Client: The target is a putative phage-associated protein from Propionibacteriaceae: MVTPRDVADYIAGTGFTLTGEMQLQKLLYYVQAWSLAWDGSPVFDESIEAWTDGPVLRSIRHVDLTSLGHHVPTDLTQSQRATVDAVLRHYGNHGGKYLSGVTHGEKPWRQARQGLAADEPGSTPIDPATMMREYSTQAAQGRGPTRRATFTAADHDRADLLHRGARISRQWSRAMALLAR

The starting antibody Fv, numbered sequentially along each chain: VH: EVQLQESGPSLVKPSQTLSLTCSVTGDVNNGYSWSWIRKFPGNKLEYMGYIKGDGKIHYHPSLKSRISITRDTSKNQYYLQLNSVTTEDTATYYCARGLLDYWGQGTSVTVSS VL: DIVLTQSPATLSVTPGDSVSLSCRASQSIDRRLHWYQQKSHESPRLLIKYASLLESGIPSRFSGSGSGTDFTLSINSVETEDFGMYFCQQNYRKTPTFGGGTKLEIK

Consultant: All structures and binding outcomes here are computed predictions, not measurements.

Client: What happens with heavy L99->Y and light R32->L?

Consultant: Heavy L99 in CDR-H3 pairs its backbone with target T14, and light R32 in CDR-L1 hydrogen-bonds to the backbone of target G69. The design scores far below the parent, with no reliable placement on the target. Leucine cannot make arginine's side-chain bond and tyrosine may crowd the site, but either swap could be responsible.

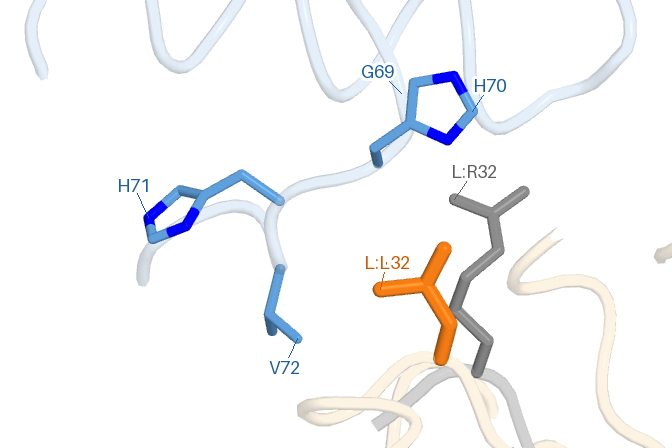
Light R32->L beside target G69, H70 and H71, with the old side chain gray, the new one orange and the target blue. Here and below, any dashes link polar atoms that lie close in one sampled model; the text follows the consensus of the predictions, so the two can differ.

Client: And heavy G26->P with light S56->R?

Consultant: Heavy G26 in CDR-H1 makes no lasting contact, while light S56 in CDR-L2 bonds to the backbone of target A149. The pair is predicted to destabilize the complex severely, leaving the docking uncertain. Proline may distort the loop, or arginine may be repelled by target R81 and R148.

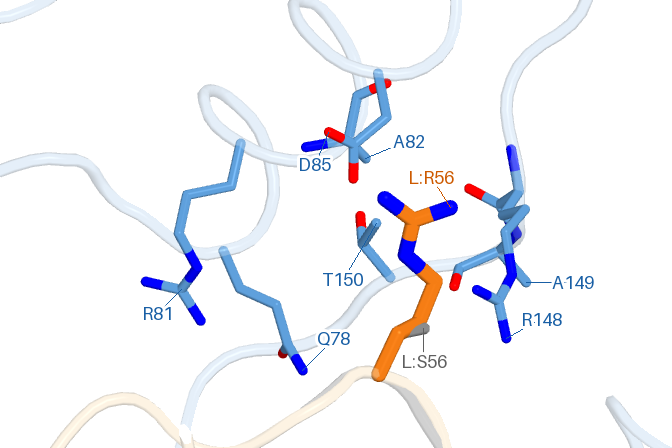
Light S56->R, overlaid on the parent's pose, near target R81, R148 and A149.

Client: What about heavy N29->T and N30->Y?

Consultant: In CDR-H1, N29 bonds to the backbone of target L88, and N30 uses its own backbone to bind target N93. Binding is predicted to diminish sharply, and again no dependable arrangement emerges. The asparagines may help shape the loop.

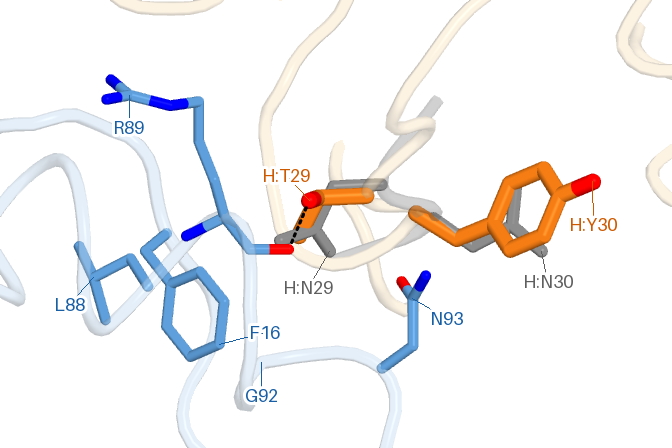
Heavy N29->T and N30->Y near target L88, G92 and N93.

Client: How do heavy W34->M and Y102->W fare?

Consultant: W34 in CDR-H1 stays off the target, and Y102 in CDR-H3 grazes target R148. This design scores far above the parent and replaces it. W102 rests against R148, while M34 makes no steady contact. The antibody shifts: light K49 gains a salt bridge to target D85, and heavy N29 and L99 settle against target N93 and T14, though heavy E1 and light L53 lose some packing. A better overall fit may explain the gain, but neither swap can be credited alone.

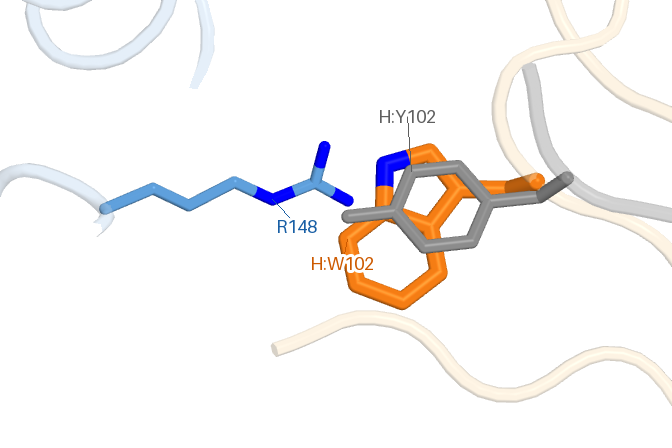
Heavy Y102->W beside target R148.

Client: What does heavy G31->R do?

Consultant: This CDR-H1 glycine holds target T17 only backbone to backbone. The swap is predicted to boost binding and is carried forward. Arginine keeps that pairing, adds a bond to the T17 backbone and lies against target F16 and T19. Its long stem and polar tip seem to suit this loop, outweighing lost bonds to target N93 and Q78.

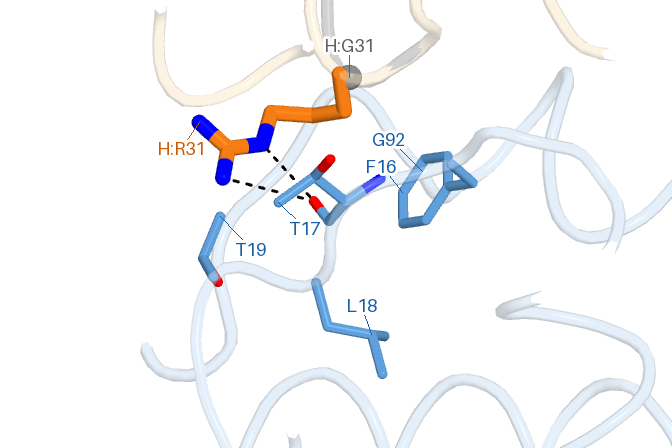
Heavy G31->R along target F16, T17 and T19.

Client: And heavy R31->T, at the position now touching target F16, T17 and T19?

Consultant: It scores far below the parent. Threonine retains the backbone pairing and F16 contact, but loses T19 and the extra bond to T17. It is probably too short, though glycine lacks those contacts too, so the size of the drop is not fully explained.

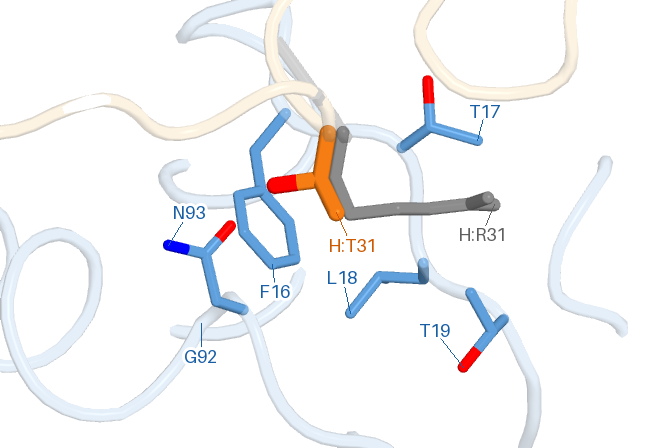
Heavy R31->T along target F16, T17 and T19.

Client: What about heavy Y32->F with light R31->A?

Consultant: Heavy Y32 in CDR-H1 sits against target F16 and L88, and light R31 in CDR-L1 against target T74. Predicted binding is essentially unchanged, so the parent stays. Phenylalanine keeps the same partners and alanine lets go of T74, suggesting that both the hydroxyl and the T74 contact are dispensable.

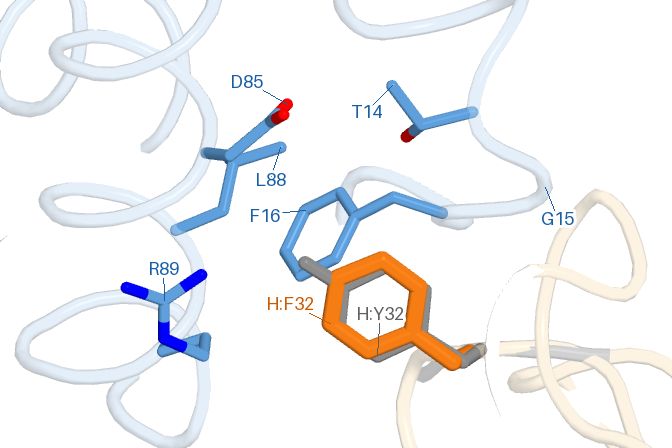
Heavy Y32->F beside target F16 and L88.

Client: And heavy W102->Y with light R93->Q?

Consultant: In this parent, heavy W102 only brushes target R148, and light R93 in CDR-L3 has no regular partner. The swaps are predicted to stabilize the complex, and both are kept. The restored tyrosine hydrogen-bonds to R148, and heavy R31 gains a bond to the backbone of target L18. Light Q93 remains off the target, and salt bridges from light K49 and E55 disappear. The new hydrogen bonds may help, but the swaps' contributions cannot be separated.

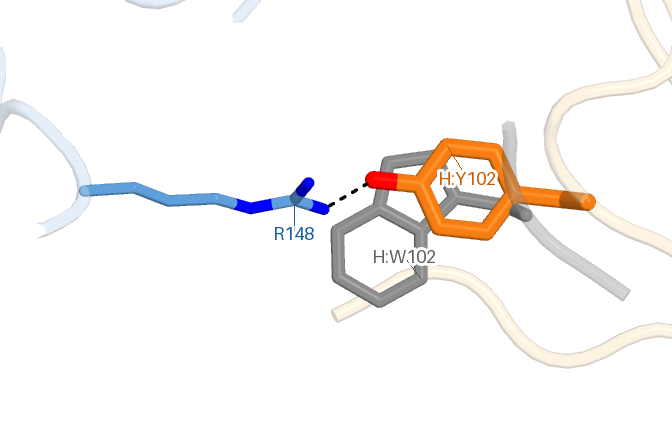
Heavy W102->Y beside target R148.

Client: What comes of heavy R31->G with light T95->P?

Consultant: Heavy R31 now spans target F16 through T19, while light T95 in CDR-L3 makes no sustained contact. The design scores below the parent. Glycine keeps only the backbone pairing with T17, and proline gains no partner. Losing arginine's grip is the likely cost, despite light K49 regaining target D85.

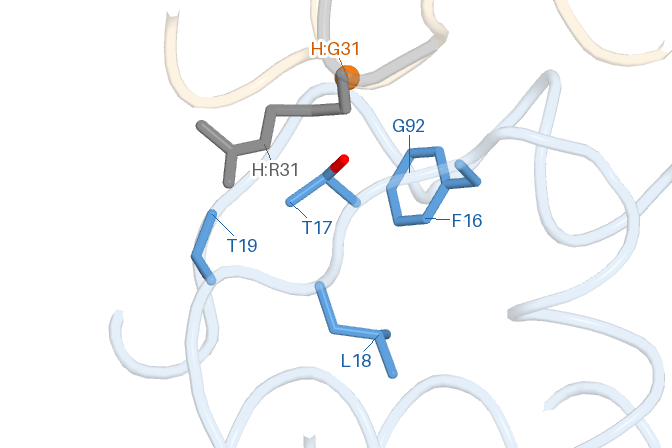
Heavy R31->G near target F16, T17, L18 and T19.

Client: How about heavy N29->Y and Y32->D?

Consultant: N29 bonds to and leans on target N93, and Y32 covers target T14 and F16. A large loss of binding is predicted, with no trustworthy pose. Aspartate puts a charge where an aromatic ring met nonpolar surface, and tyrosine may be too bulky at 29. Either could be the cause.

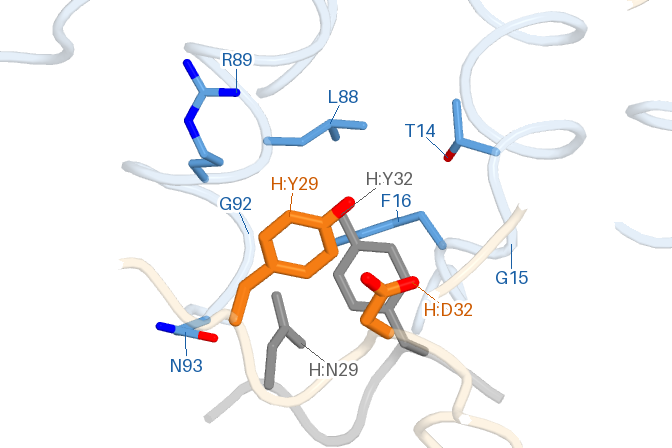
Heavy N29->Y and Y32->D near target T14, F16 and N93.

Client: And light D30->N with R32->I?

Consultant: In CDR-L1, D30 skims target H70 and H71, while R32 bonds to the backbones of target G69 and H70. These swaps are predicted to destabilize the complex. N30 loses contact and I32 only brushes H70, although heavy G53 picks up a bond to target T17. The loss of arginine's hydrogen bonds, which isoleucine cannot supply, is the likelier cause.

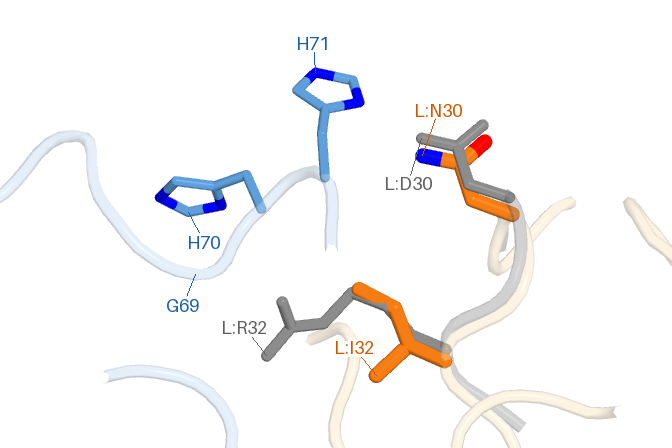
Light D30->N and R32->I beside target G69, H70 and H71.

Client: What if heavy R31->G comes alone, at that position along target F16 through T19?

Consultant: It is predicted to diminish binding. Only its backbone pairing with T17 survives, and gains by heavy N29 at target L88 and light K49 at target D85 apparently do not compensate. This isolates the arginine side chain's contribution.

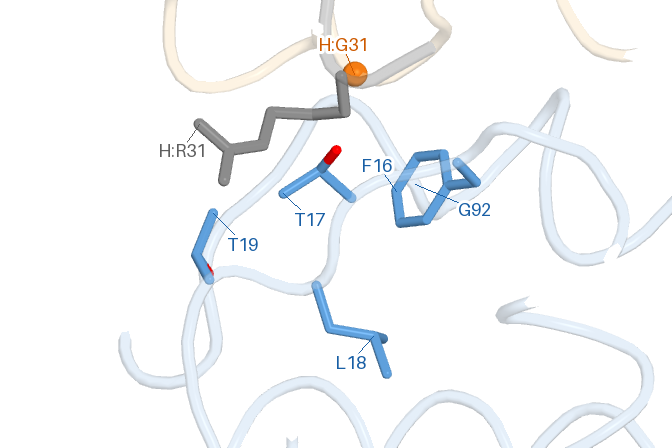
Heavy R31->G beside target F16, T17, L18 and T19.

Client: And heavy R31->G with light P96->K?

Consultant: Heavy R31 has those same partners, and light P96 in CDR-L3 has none that persist. This design falls far below the parent in score. Glycine again keeps just the T17 pairing, and lysine finds no partner. The drop exceeds that of glycine alone, implicating the lysine. Contacts do not explain why, but it may disturb the loop or the pairing of the chains.

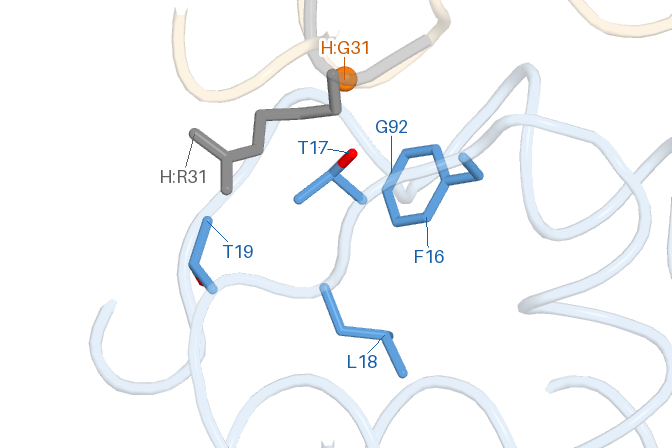
Heavy R31->G next to target F16, T17, L18 and T19.

Client: What about heavy K52->Q?

Consultant: K52 in CDR-H2 lightly touches target T17. The design scores about level with the parent, which stays. Glutamine touches T17 just as lightly, so the charge seems unimportant.

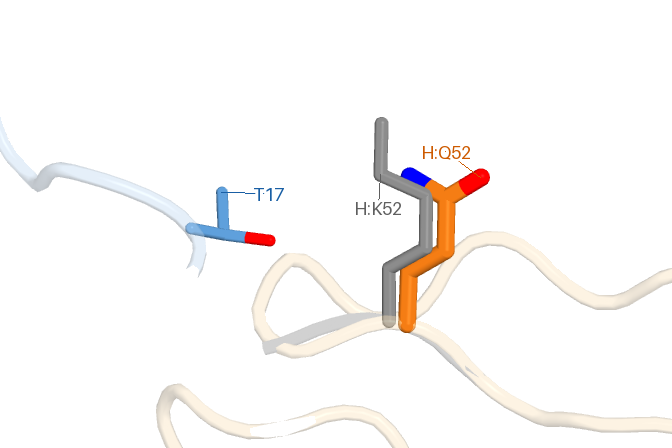
Heavy K52->Q beside target T17.

Client: And light D30->S with S56->V?

Consultant: D30 has glancing contact with target H70 and H71, and S56 with target Q78, R148 and A149. Predicted binding hardly moves, and neither swap is kept. S30 loses contact, V56 meets target T150, light L53 regains target T74, and heavy R31 loses its bond to target L18. These small changes may cancel out.

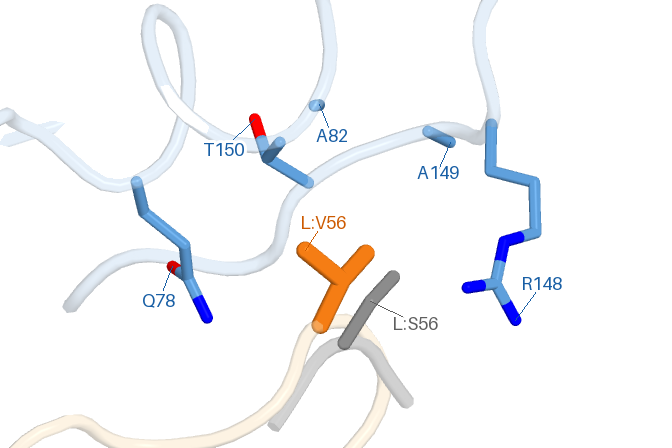
Light S56->V near target R148, A149 and T150.

Client: Which design is best overall?

Consultant: The one carrying heavy W34->M, heavy G31->R and light R93->Q, with heavy 102 back at tyrosine. It scores far above the start and has a confidently predicted interface: VH: EVQLQESGPSLVKPSQTLSLTCSVTGDVNNRYSMSWIRKFPGNKLEYMGYIKGDGKIHYHPSLKSRISITRDTSKNQYYLQLNSVTTEDTATYYCARGLLDYWGQGTSVTVSS VL: DIVLTQSPATLSVTPGDSVSLSCRASQSIDRRLHWYQQKSHESPRLLIKYASLLESGIPSRFSGSGSGTDFTLSINSVETEDFGMYFCQQNYQKTPTFGGGTKLEIK

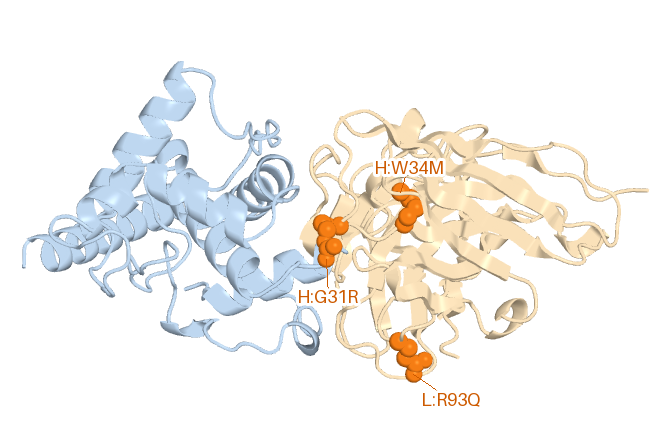
The final complex, with the target pale blue, the antibody pale orange and side chains that differ from the start as orange spheres.

Client: So what does this target want from a binder?

Consultant: The predictions favor backbone pairing with target T14, G15 and T17, through heavy L99, S33 and R31. The clearest side-chain preference is arginine at heavy 31, long enough to lie along target F16 and T19 while donating hydrogen bonds to the loop's backbone.

With evidence only from paired swaps, they also favor an aromatic ring at heavy 32 against target F16, asparagine at heavy 29 by target N93, and arginine at light 32 for the G69 and H70 backbones. Heavy M34 and light Q93 accompany gains without steady contact, and heavy Y102 bonds to target R148. Light K49 and Y50 hold target Y10, G13 and V72, though neither is varied. Heavy 52 and light 30, 31 and 56 tolerate some change.

The predictions argue against glycine or threonine at heavy 31 and lysine at light 96. Less certainly, they disfavor aliphatic residues at light 32, aspartate at heavy 32, arginine at light 56, proline at heavy 26, and tyrosine at heavy 29, 30 or 99.